# Substitutions in a minibinder against a PD(D/E)XK endonuclease domain-containing protein

The target is a PD(D/E)XK endonuclease domain-containing protein from Heliobacteriaceae, possibly a single domain of it. The site centres on a largely hydrophobic helix near the N-terminus, with neighbouring strand and loop residues.

Target sequence: MASIRSLGDAREVMVAGFLLLAGYNVSKPLSGASKYDLIVEKNGVCIKVQVKNLKRDPEYKNSPTPVYNLEVSSTNIETGKQVAYKPSEVDVIIGYNVEERCFVAVPLADFDGKTSGVVHSRDGLRSNYFHSWSALEEFVNNALSRKA

Starting 72-residue minibinder: NESEEELEEELEEVLEKGVKVMSELGGDGKLKRLFDMFVKKYIGDDDLSIADKLDLVKEFIDNILFMAKIMQ

Structure prediction before any mutation:
């Protein structure tokens, strides 16, 4: 049985693999000092991506369709408090659930400065981002349109 | 239930499968290079047991294969 730390580290590499399959180039910061995990690139547009665990939301355990929670913050080690990512730090949050094999990709701005948010798998808040790379596609298309 | 040598042999077989799968899925070799980096980082790690390495590699391959199928 792989340790929870080893599985957590592997989630990032799995997501990198998914992005390669989807036609993106993927790079990792050498130093690890940045708030994003990956630089994801297509057609010359670079996207700052943070990879997070996607977990079932316990307040929706009785929902007829799965509902998840996505953390969009980091923990301040000295205070223990959650600190929301700033727009300058991250462009898109990707959540992946290894056991259920499901993902979501959500623009940071959609969370409006909150430290977490709900993702419905169907017919609900952020369900348009569930199992879709549209957040990345829209980012690329918007960037390219600004150059036109 | 399995001896250490049996687990090592299974790990070698799974790694060979992984290389083949990633090469077939990633036409330009990037996915295979990603798998090679994953193997170097986790399978070369002396802190993991053979059983844990096997589980981790199997999960990695299975997740990539699943995602490739739903993207078709």
């Amino acid at each position: 049985m792989a340790s929870i730390r080893s599985l957590g580290d592997a989630r990032e590499v799995m997501v990198a693999g998914f992005l390669l399959l989807a036609g993106y180039n993927v790079s990792k910061p050498l130093s690890g000092a940045s708030k994003y995990d990956l630089i994801v690139e297509k057609n010359g547009v670079c996207i700052k991506v943070q990879v997070k665990n996607l977990k079932r939301d316990p307040e929706y355990k009785n929902s007829p369709t799965p509902v998840y929670n996505l953390e969009v913050s980091s923990t301040n080690i000295e205070t223990g408090k959650q600190v929301a990512y700033k727009p300058s730090e991250v462009d898109v949050i990707i959540g992946y659930n290894v056991e259920e094999r499901c993902f979501v990709a959500v623009p940071l701005a959609d969370f409006d400065g909150k430290t977490s948010g709900v993702v419905h798998s169907r017919d609900g808040l952020r369900s348009n981002y569930f199992h879709s790379w549209s957040a990345l596609e829209e980012f690329v298309n918007n960037a390219l349109s600004r150059k036109a | 239930n399995e001896s250490e040598e049996e687990l090592e042999e299974e790990l070698e077989e799974v790694l060979e499968k992984g290389v083949k799968v990633m090469s077939e899925l990633g036409g330009d070799g990037k996915l295979k290079r990603l798998f090679d980096m994953f193997v170097k980082k986790y399978i070369g790690d002396d802190d993991l047991s053979i059983a844990d390495k096997l589980d981790l590699v199997k999960e990695f391959i299975d997740n990539i294969l699943f995602m490739a199928k739903i993207m078709q």

The binder meets the site with its second and third helices. All structures and binding effects here are computed, and none is measured experimentally. Each trial modifies the binder and is compared with the running best, which is initially the starting design.

Trial 1. The substitution p.Gly27Val changes a loop glycine that has no stable contact with the target. It is predicted to strengthen binding and enters the running best. Val27 rests against target Leu20 and Leu21, while binder Leu31 picks up target Leu20 and binder Met71 picks up target Phe18. A compact hydrophobic side chain probably covers leucine surface that glycine leaves open.

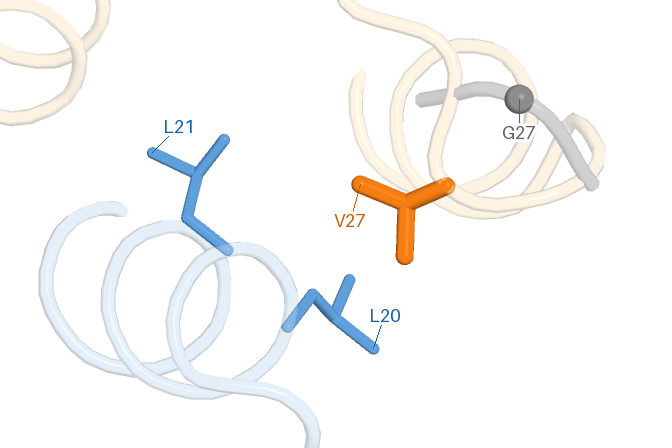
The p.Gly27Val site beside target Leu20 and Leu21, with the old residue gray, the new side chain orange and target residues blue. Each close-up shows one of several predicted models, with close polar atoms joined by dashes; the discussion ignores those that don't recur across predictions.

Trial 2. This trial combines p.Tyr42Leu, p.Leu48Val and p.Ile64Met. Tyr42 in helix 2 lies against target Asp9 and hydrogen-bonds to its backbone, loop residue Leu48 grazes target Ser6, and Ile64 in helix 3 covers target Gly17 and Phe18. Predicted binding is essentially unchanged, so the running best stays. Leu42 gives up the tyrosine's contacts, whereas Val48 and Met64 keep their predecessors' partners. Methionine seems an adequate nonpolar replacement, although opposing effects could be cancelling.

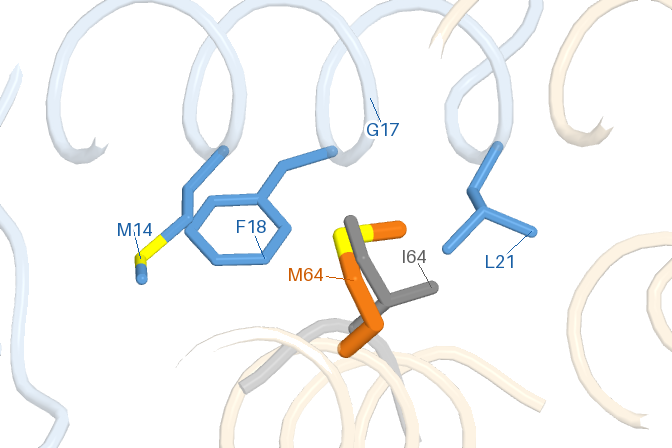
The p.Ile64Met site with target Met14, Gly17, Phe18 and Leu21.

Trial 3. Near the end of helix 3, p.Met71Lys replaces a methionine nestled against target Phe18, Leu21 and Trp133. The result is a predicted loss, and Met71 is retained. Lys71 finds no lasting partner, probably because its charged tip prefers water to this nonpolar patch.

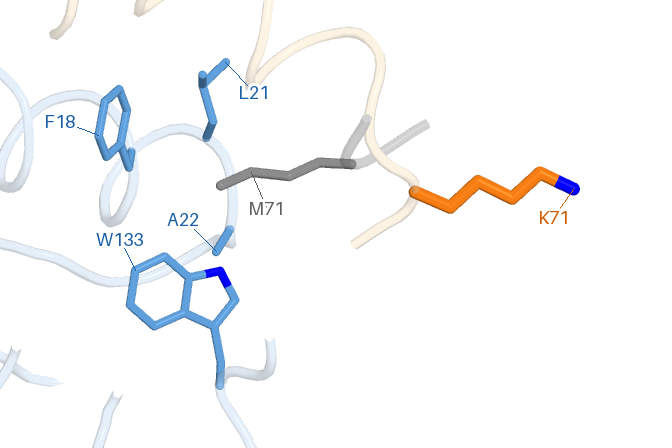
The p.Met71Lys site with target Phe18, Leu21 and Trp133.

Trial 4. Helix 3 receives p.Asp62Ser, p.Ile64His and p.Phe66Leu. Asp62 brushes target Arg101, Phe66 leans on that arginine, and Ile64 sits over target Gly17 and Phe18. The set is predicted to weaken binding greatly and is dropped. Ser62 hydrogen-bonds to the arginine, Leu66 stays against it, and His64 bonds to the backbone of target Met14, but binder Asn63 loses its packing with target Met14 and Tyr96. Burying a polar ring at position 64 may cost more than the bonds return, though its effect is not isolated.

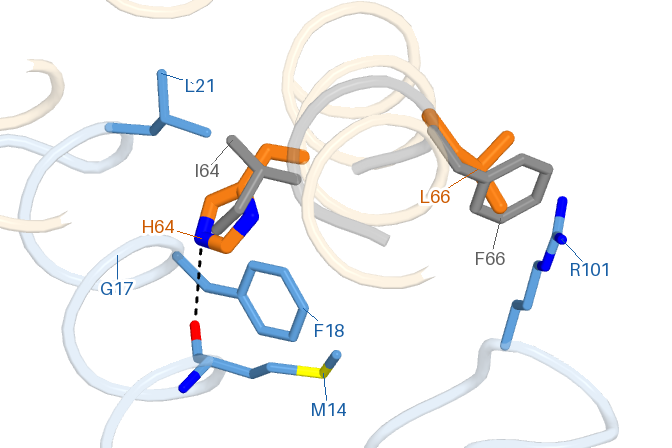
The p.Ile64His and p.Phe66Leu sites with target Met14, Gly17, Phe18 and Arg101.

Trial 5. Here p.Leu48Phe, p.Leu56Met and p.Met71Val come together. Leu48 just reaches target Ser6, Leu56 in helix 3 meets target Ala2 and Ser6, and Met71 spans target Phe18, Leu21 and Trp133. A large predicted loss rules the variant out. Neither Phe48 nor Met56 holds a contact, and the shorter Val71 only skims target Leu21 and Trp133. Thinner packing at both ends of helix 3 is a plausible cause.

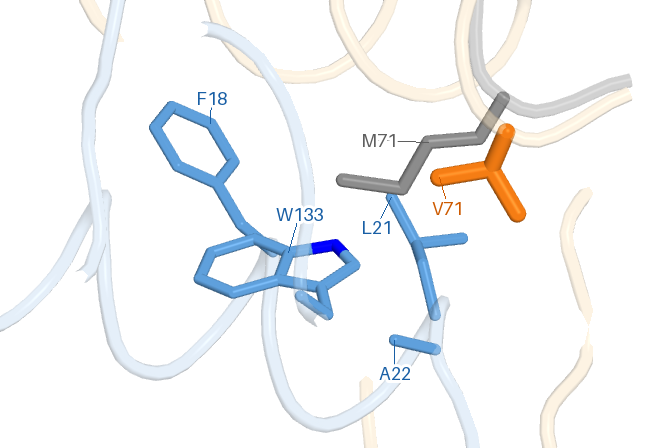
The p.Met71Val site with target Phe18, Leu21 and Trp133.

Trial 6. The substitution p.Asp55Glu lengthens a helix 3 side chain that touches target Met1 and hydrogen-bonds to its backbone. The prediction hardly moves, and Asp55 stays. Glu55 makes only glancing contact with target Met1 and Ser3, suggesting that the bond to the target's N-terminus contributes little.

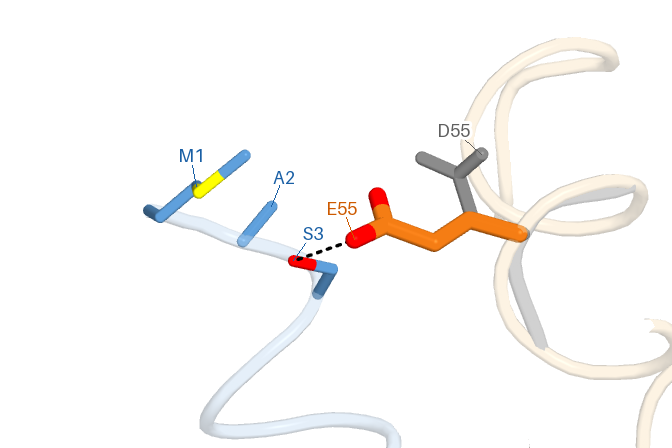
The p.Asp55Glu site with target Met1, Ala2 and Ser3.

Trial 7. The substitutions are p.Leu34Tyr, p.Asp55Tyr and p.Met67Tyr. Leu34 in helix 2 lies across target Val13, Ala16 and Leu20, Asp55 engages target Met1, and Met67 in helix 3 meets target Phe18 and Phe103. The variant is far inferior by the score and is discarded. Tyr34 hydrogen-bonds to the backbone of target Val13 and Tyr67 to target Trp133, while Tyr55 disengages. Binder Lys30, Leu31 and Leu56 lose packing with target Leu20, Gly17 and Ala2, respectively. The larger rings may prop the helices away from the target, but no single one can be blamed.

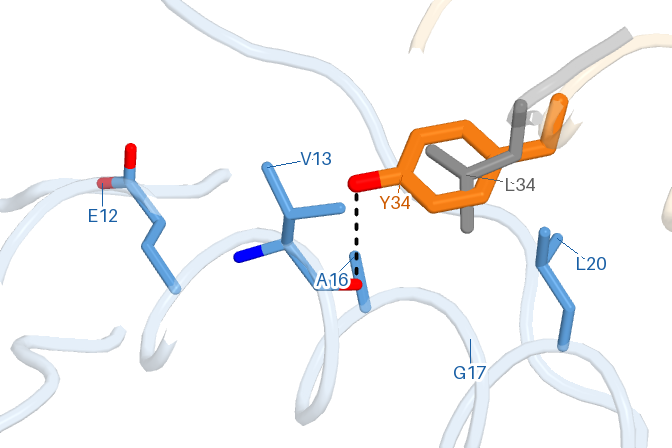
The p.Leu34Tyr site with target Val13, Ala16, Gly17 and Leu20.

Trial 8. In helix 3, p.Glu59Leu replaces a glutamate that forms a salt bridge with target Arg101. It is expected neither to help nor to hurt, and the running best is unchanged. Leu59 settles against target Met14 and Val98, and binder Phe38 gains contact with target Ala10. The new hydrophobic packing apparently offsets the lost charge pair.

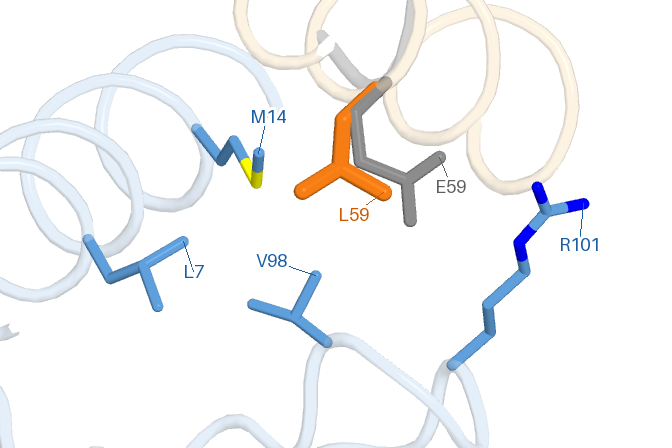
The p.Glu59Leu site with target Met14, Val98 and Arg101.

Trial 9. With p.Ile64Gln, an amide replaces the hydrocarbon side chain covering target Gly17 and Phe18. This is predicted to weaken binding, so Ile64 remains. Gln64 keeps those partners and hydrogen-bonds to the backbone of target Met14, while binder Leu56 loses target Ala2. The bond probably fails to repay the cost of stripping water from the amide, which also fits the earlier methionine and histidine variants.

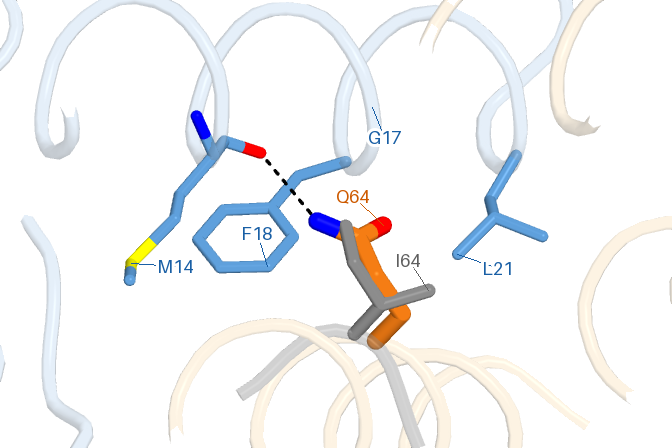
The p.Ile64Gln site with target Met14, Gly17 and Phe18.

Trial 10. The substitution p.Leu34Trp puts an indole in place of the leucine facing target Val13, Ala16 and Leu20. It is expected to hurt and is set aside. Trp34 additionally reaches target Met14 and Gly17 and bonds to the backbone of target Val13. Binder Lys41 gains a salt bridge with target Asp9, and binder Tyr42 shifts toward target Leu7 and Ala10. However, binder Val27 loses target Leu21 and binder Leu56 loses target Ala2. As with tyrosine, bulk here seems to disturb the surrounding fit.

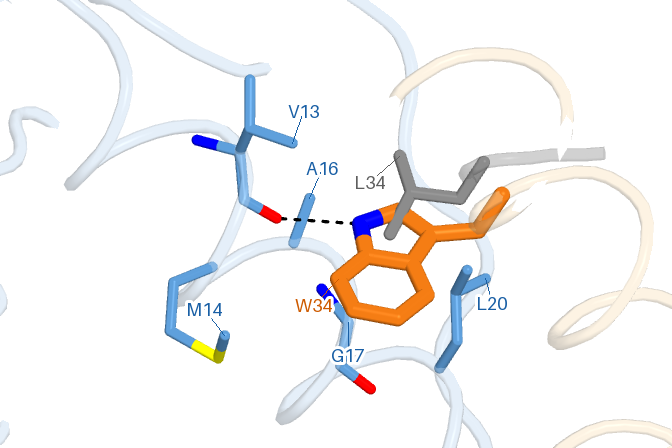
The p.Leu34Trp site with target Val13, Met14, Ala16, Gly17 and Leu20.

Trial 11. In the middle of helix 3, p.Asn63Leu changes a residue that touches target Met14 and Tyr96 and hydrogen-bonds to the latter. Predicted binding stays about level, and Asn63 is kept. Leu63 retains target Met14 but exchanges the tyrosine for target Arg101. Among other shifts, binder Lys41 pairs with target Asp9 and binder Met71 leaves target Phe18. These gains and losses appear to balance.

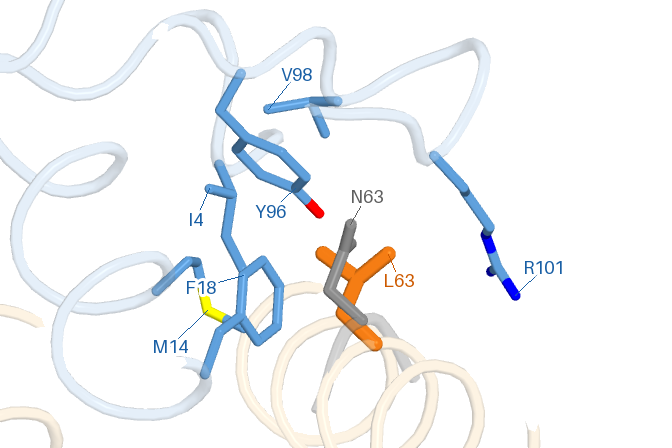
The p.Asn63Leu site with target Met14, Tyr96 and Arg101.

Trial 12. This variant carries p.Phe38Met, p.Leu56Tyr and p.Asn63Ile. Beforehand, Phe38 in helix 2 touches target Val13, Leu56 touches target Ala2 and Ser6, and Asn63 engages target Met14 and Tyr96. The predicted loss is large, and none is adopted. Met38 keeps the valine contact, Tyr56 moves to target Leu7 and Ala10, and Ile63 meets target Met14, Phe18 and Arg101 without the former hydrogen bond. Extra bulk at 56 or branching near the backbone at 63 may fit poorly, but the contacts do not settle the cause.

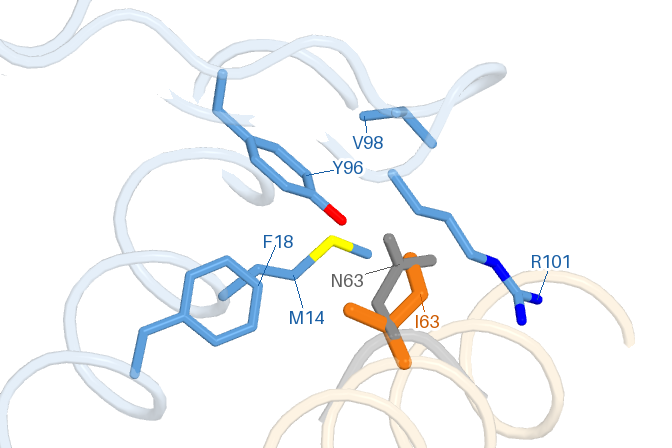
The p.Asn63Ile site with target Met14, Phe18, Tyr96 and Arg101.

Trial 13. Late in helix 3, p.Ile70His replaces a residue in marginal contact with target His131. No appreciable change is predicted, and the running best stands. His70 has no persistent partner, while binder Met71 trades target Phe18 and Leu21 for target Phe103. Position 70 appears peripheral to the interface.

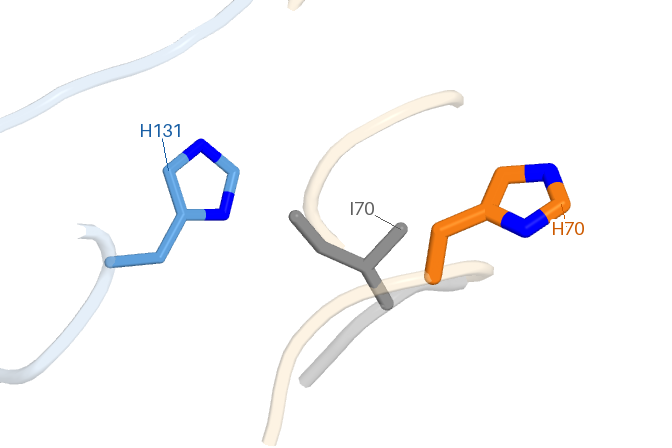
The p.Ile70His site with target His131.

Trial 14. The trial joins p.Val27Phe, p.Phe60Tyr and p.Phe66His. Val27 covers target Leu20 and Leu21, Phe60 in helix 3 lies on target Val13 and Met14, and Phe66 flanks target Arg101. By the score, the combination is inferior, and it goes no further. Tyr60 and His66 keep the same partners, but Phe27 no longer holds the leucines. Its ring may be too large for the space valine occupies, although added polarity at 60 or 66 could also contribute.

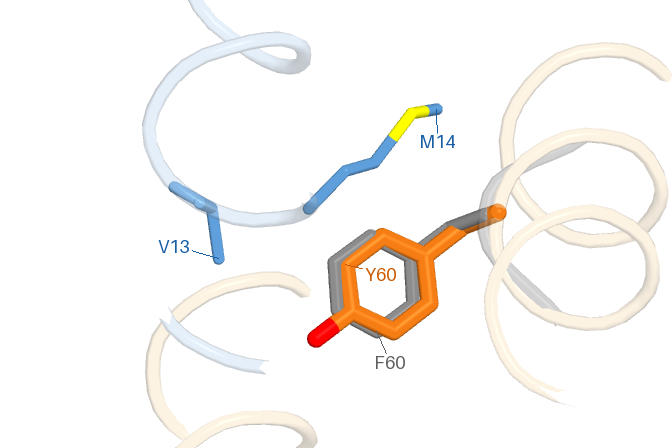
The p.Phe60Tyr site with target Val13 and Met14.

Trial 15. The substitutions are p.Leu31His, p.Tyr42His and p.Leu48Val. Leu31 in helix 2 sits among target Gly17, Leu20 and Leu21, Tyr42 engages target Asp9, and Leu48 grazes target Ser6. Together they are expected to hurt severely and are rejected. The binder cannot be placed reliably on the target, so its new contacts are unknown. A polar histidine in the hydrophobic setting of position 31 is a reasonable but unproven suspect, since changes at 42 and 48 are tolerated in trial 2.

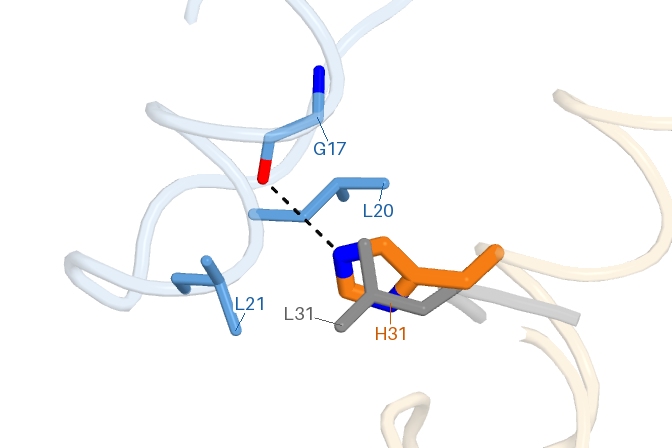
The p.Leu31His site with target Gly17, Leu20 and Leu21.

Trial 16. This trial combines p.Phe38Tyr, p.Glu59Leu and p.Ile70Ala. Phe38 rests on target Val13, Glu59 pairs with target Arg101, and Ile70 brushes target His131. The result is a predicted gain, and all three enter the running best. Tyr38 spans target Ala10 and Val13, Leu59 lies against target Met14 and Val98, and Ala70 makes no regular contact. Broader hydrophobic coverage may be responsible. Since p.Glu59Leu alone is neutral in trial 8, the gain seems to need at least one of its companions.

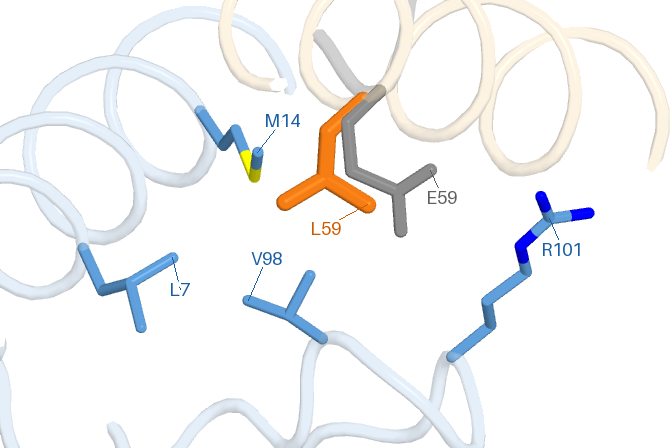
The p.Glu59Leu site with target Leu7, Met14, Val98 and Arg101.

Trial 17. In helix 2, p.Gly44Asn adds a side chain at a position without sustained target contact. Binding is predicted to weaken, and Gly44 stays. Asn44 also lacks a partner, but binder Lys41 forms a salt bridge with target Asp9. Binder Tyr42 leaves target Asp9 and Val13 to bond with the backbone of target Ser6, which binder Leu56 releases. The effect is probably indirect, perhaps through a backbone shape that glycine adopts more easily.

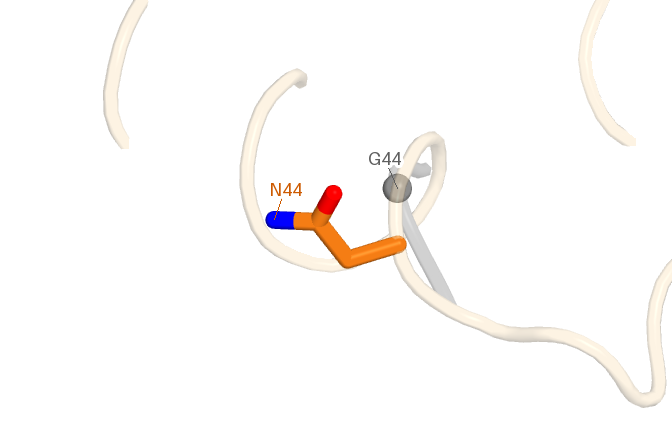
The p.Gly44Asn site, with no target residue near enough to draw.

Trial 18. The substitution p.Met37Trp enlarges a helix 2 residue that touches target Val13. The variant is comparable by the score and is not carried forward. Trp37 lies against target Lys28 instead, apparently exchanging one contact for another of similar value.

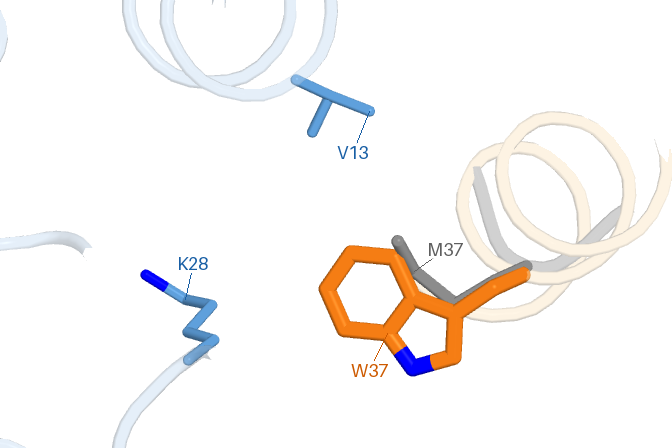
The p.Met37Trp site with target Val13 and Lys28.

Trial 19. In helix 1, p.Leu25Ile alters a residue with no consistent target partner. Predicted binding is much the same, so Leu25 remains. Ile25 only just reaches target Leu21, probably too lightly to matter.

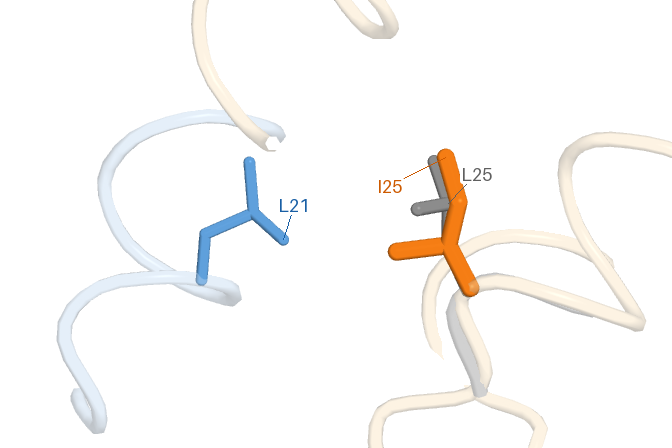
The p.Leu25Ile site with target Leu21.

The overall best is the design from trial 16, carrying p.Gly27Val, p.Phe38Tyr, p.Glu59Leu and p.Ile70Ala. It shows a large predicted gain over the start, and its interface is modelled with confidence.

Final sequence: NESEEELEEELEEVLEKGVKVMSELGVDGKLKRLFDMYVKKYIGDDDLSIADKLDLVKLFIDNILFMAKAMQ

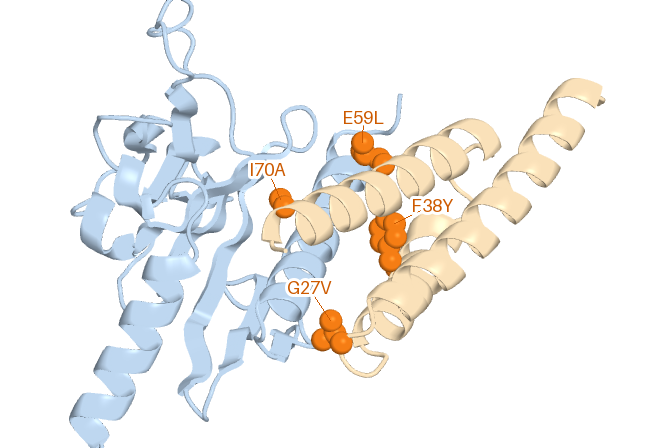
The whole final complex, with the target pale blue, the binder pale orange and side chains that differ from the start as orange spheres.

The predictions favor a closely fitted, mostly nonpolar surface along the target helix from Ala10 to Leu21. On one side, that means a compact valine at binder position 27, leucines at 31 and 34, and an aromatic ring at 38. On the other, binder Leu56, Phe60, Ile64, Met67 and Met71 run from the target's N-terminal residues to its Phe18, Phe103 and Trp133. Position 64 appears to need a nonpolar side chain, and position 71 a long hydrophobic one. There is more freedom at binder positions 37, 59, 63 and 70, where quite different side chains give similar predictions.

The predictions disfavor polar residues at binder position 64, lysine at 71, large rings at 34 and asparagine in place of Gly44. Combined substitutions also caution, less firmly, against phenylalanine at 27, histidine at 31 and replacing Leu56. Several variants gain hydrogen bonds yet lose predicted binding, so preserving the hydrophobic fit appears to matter more on this target than adding polar contacts.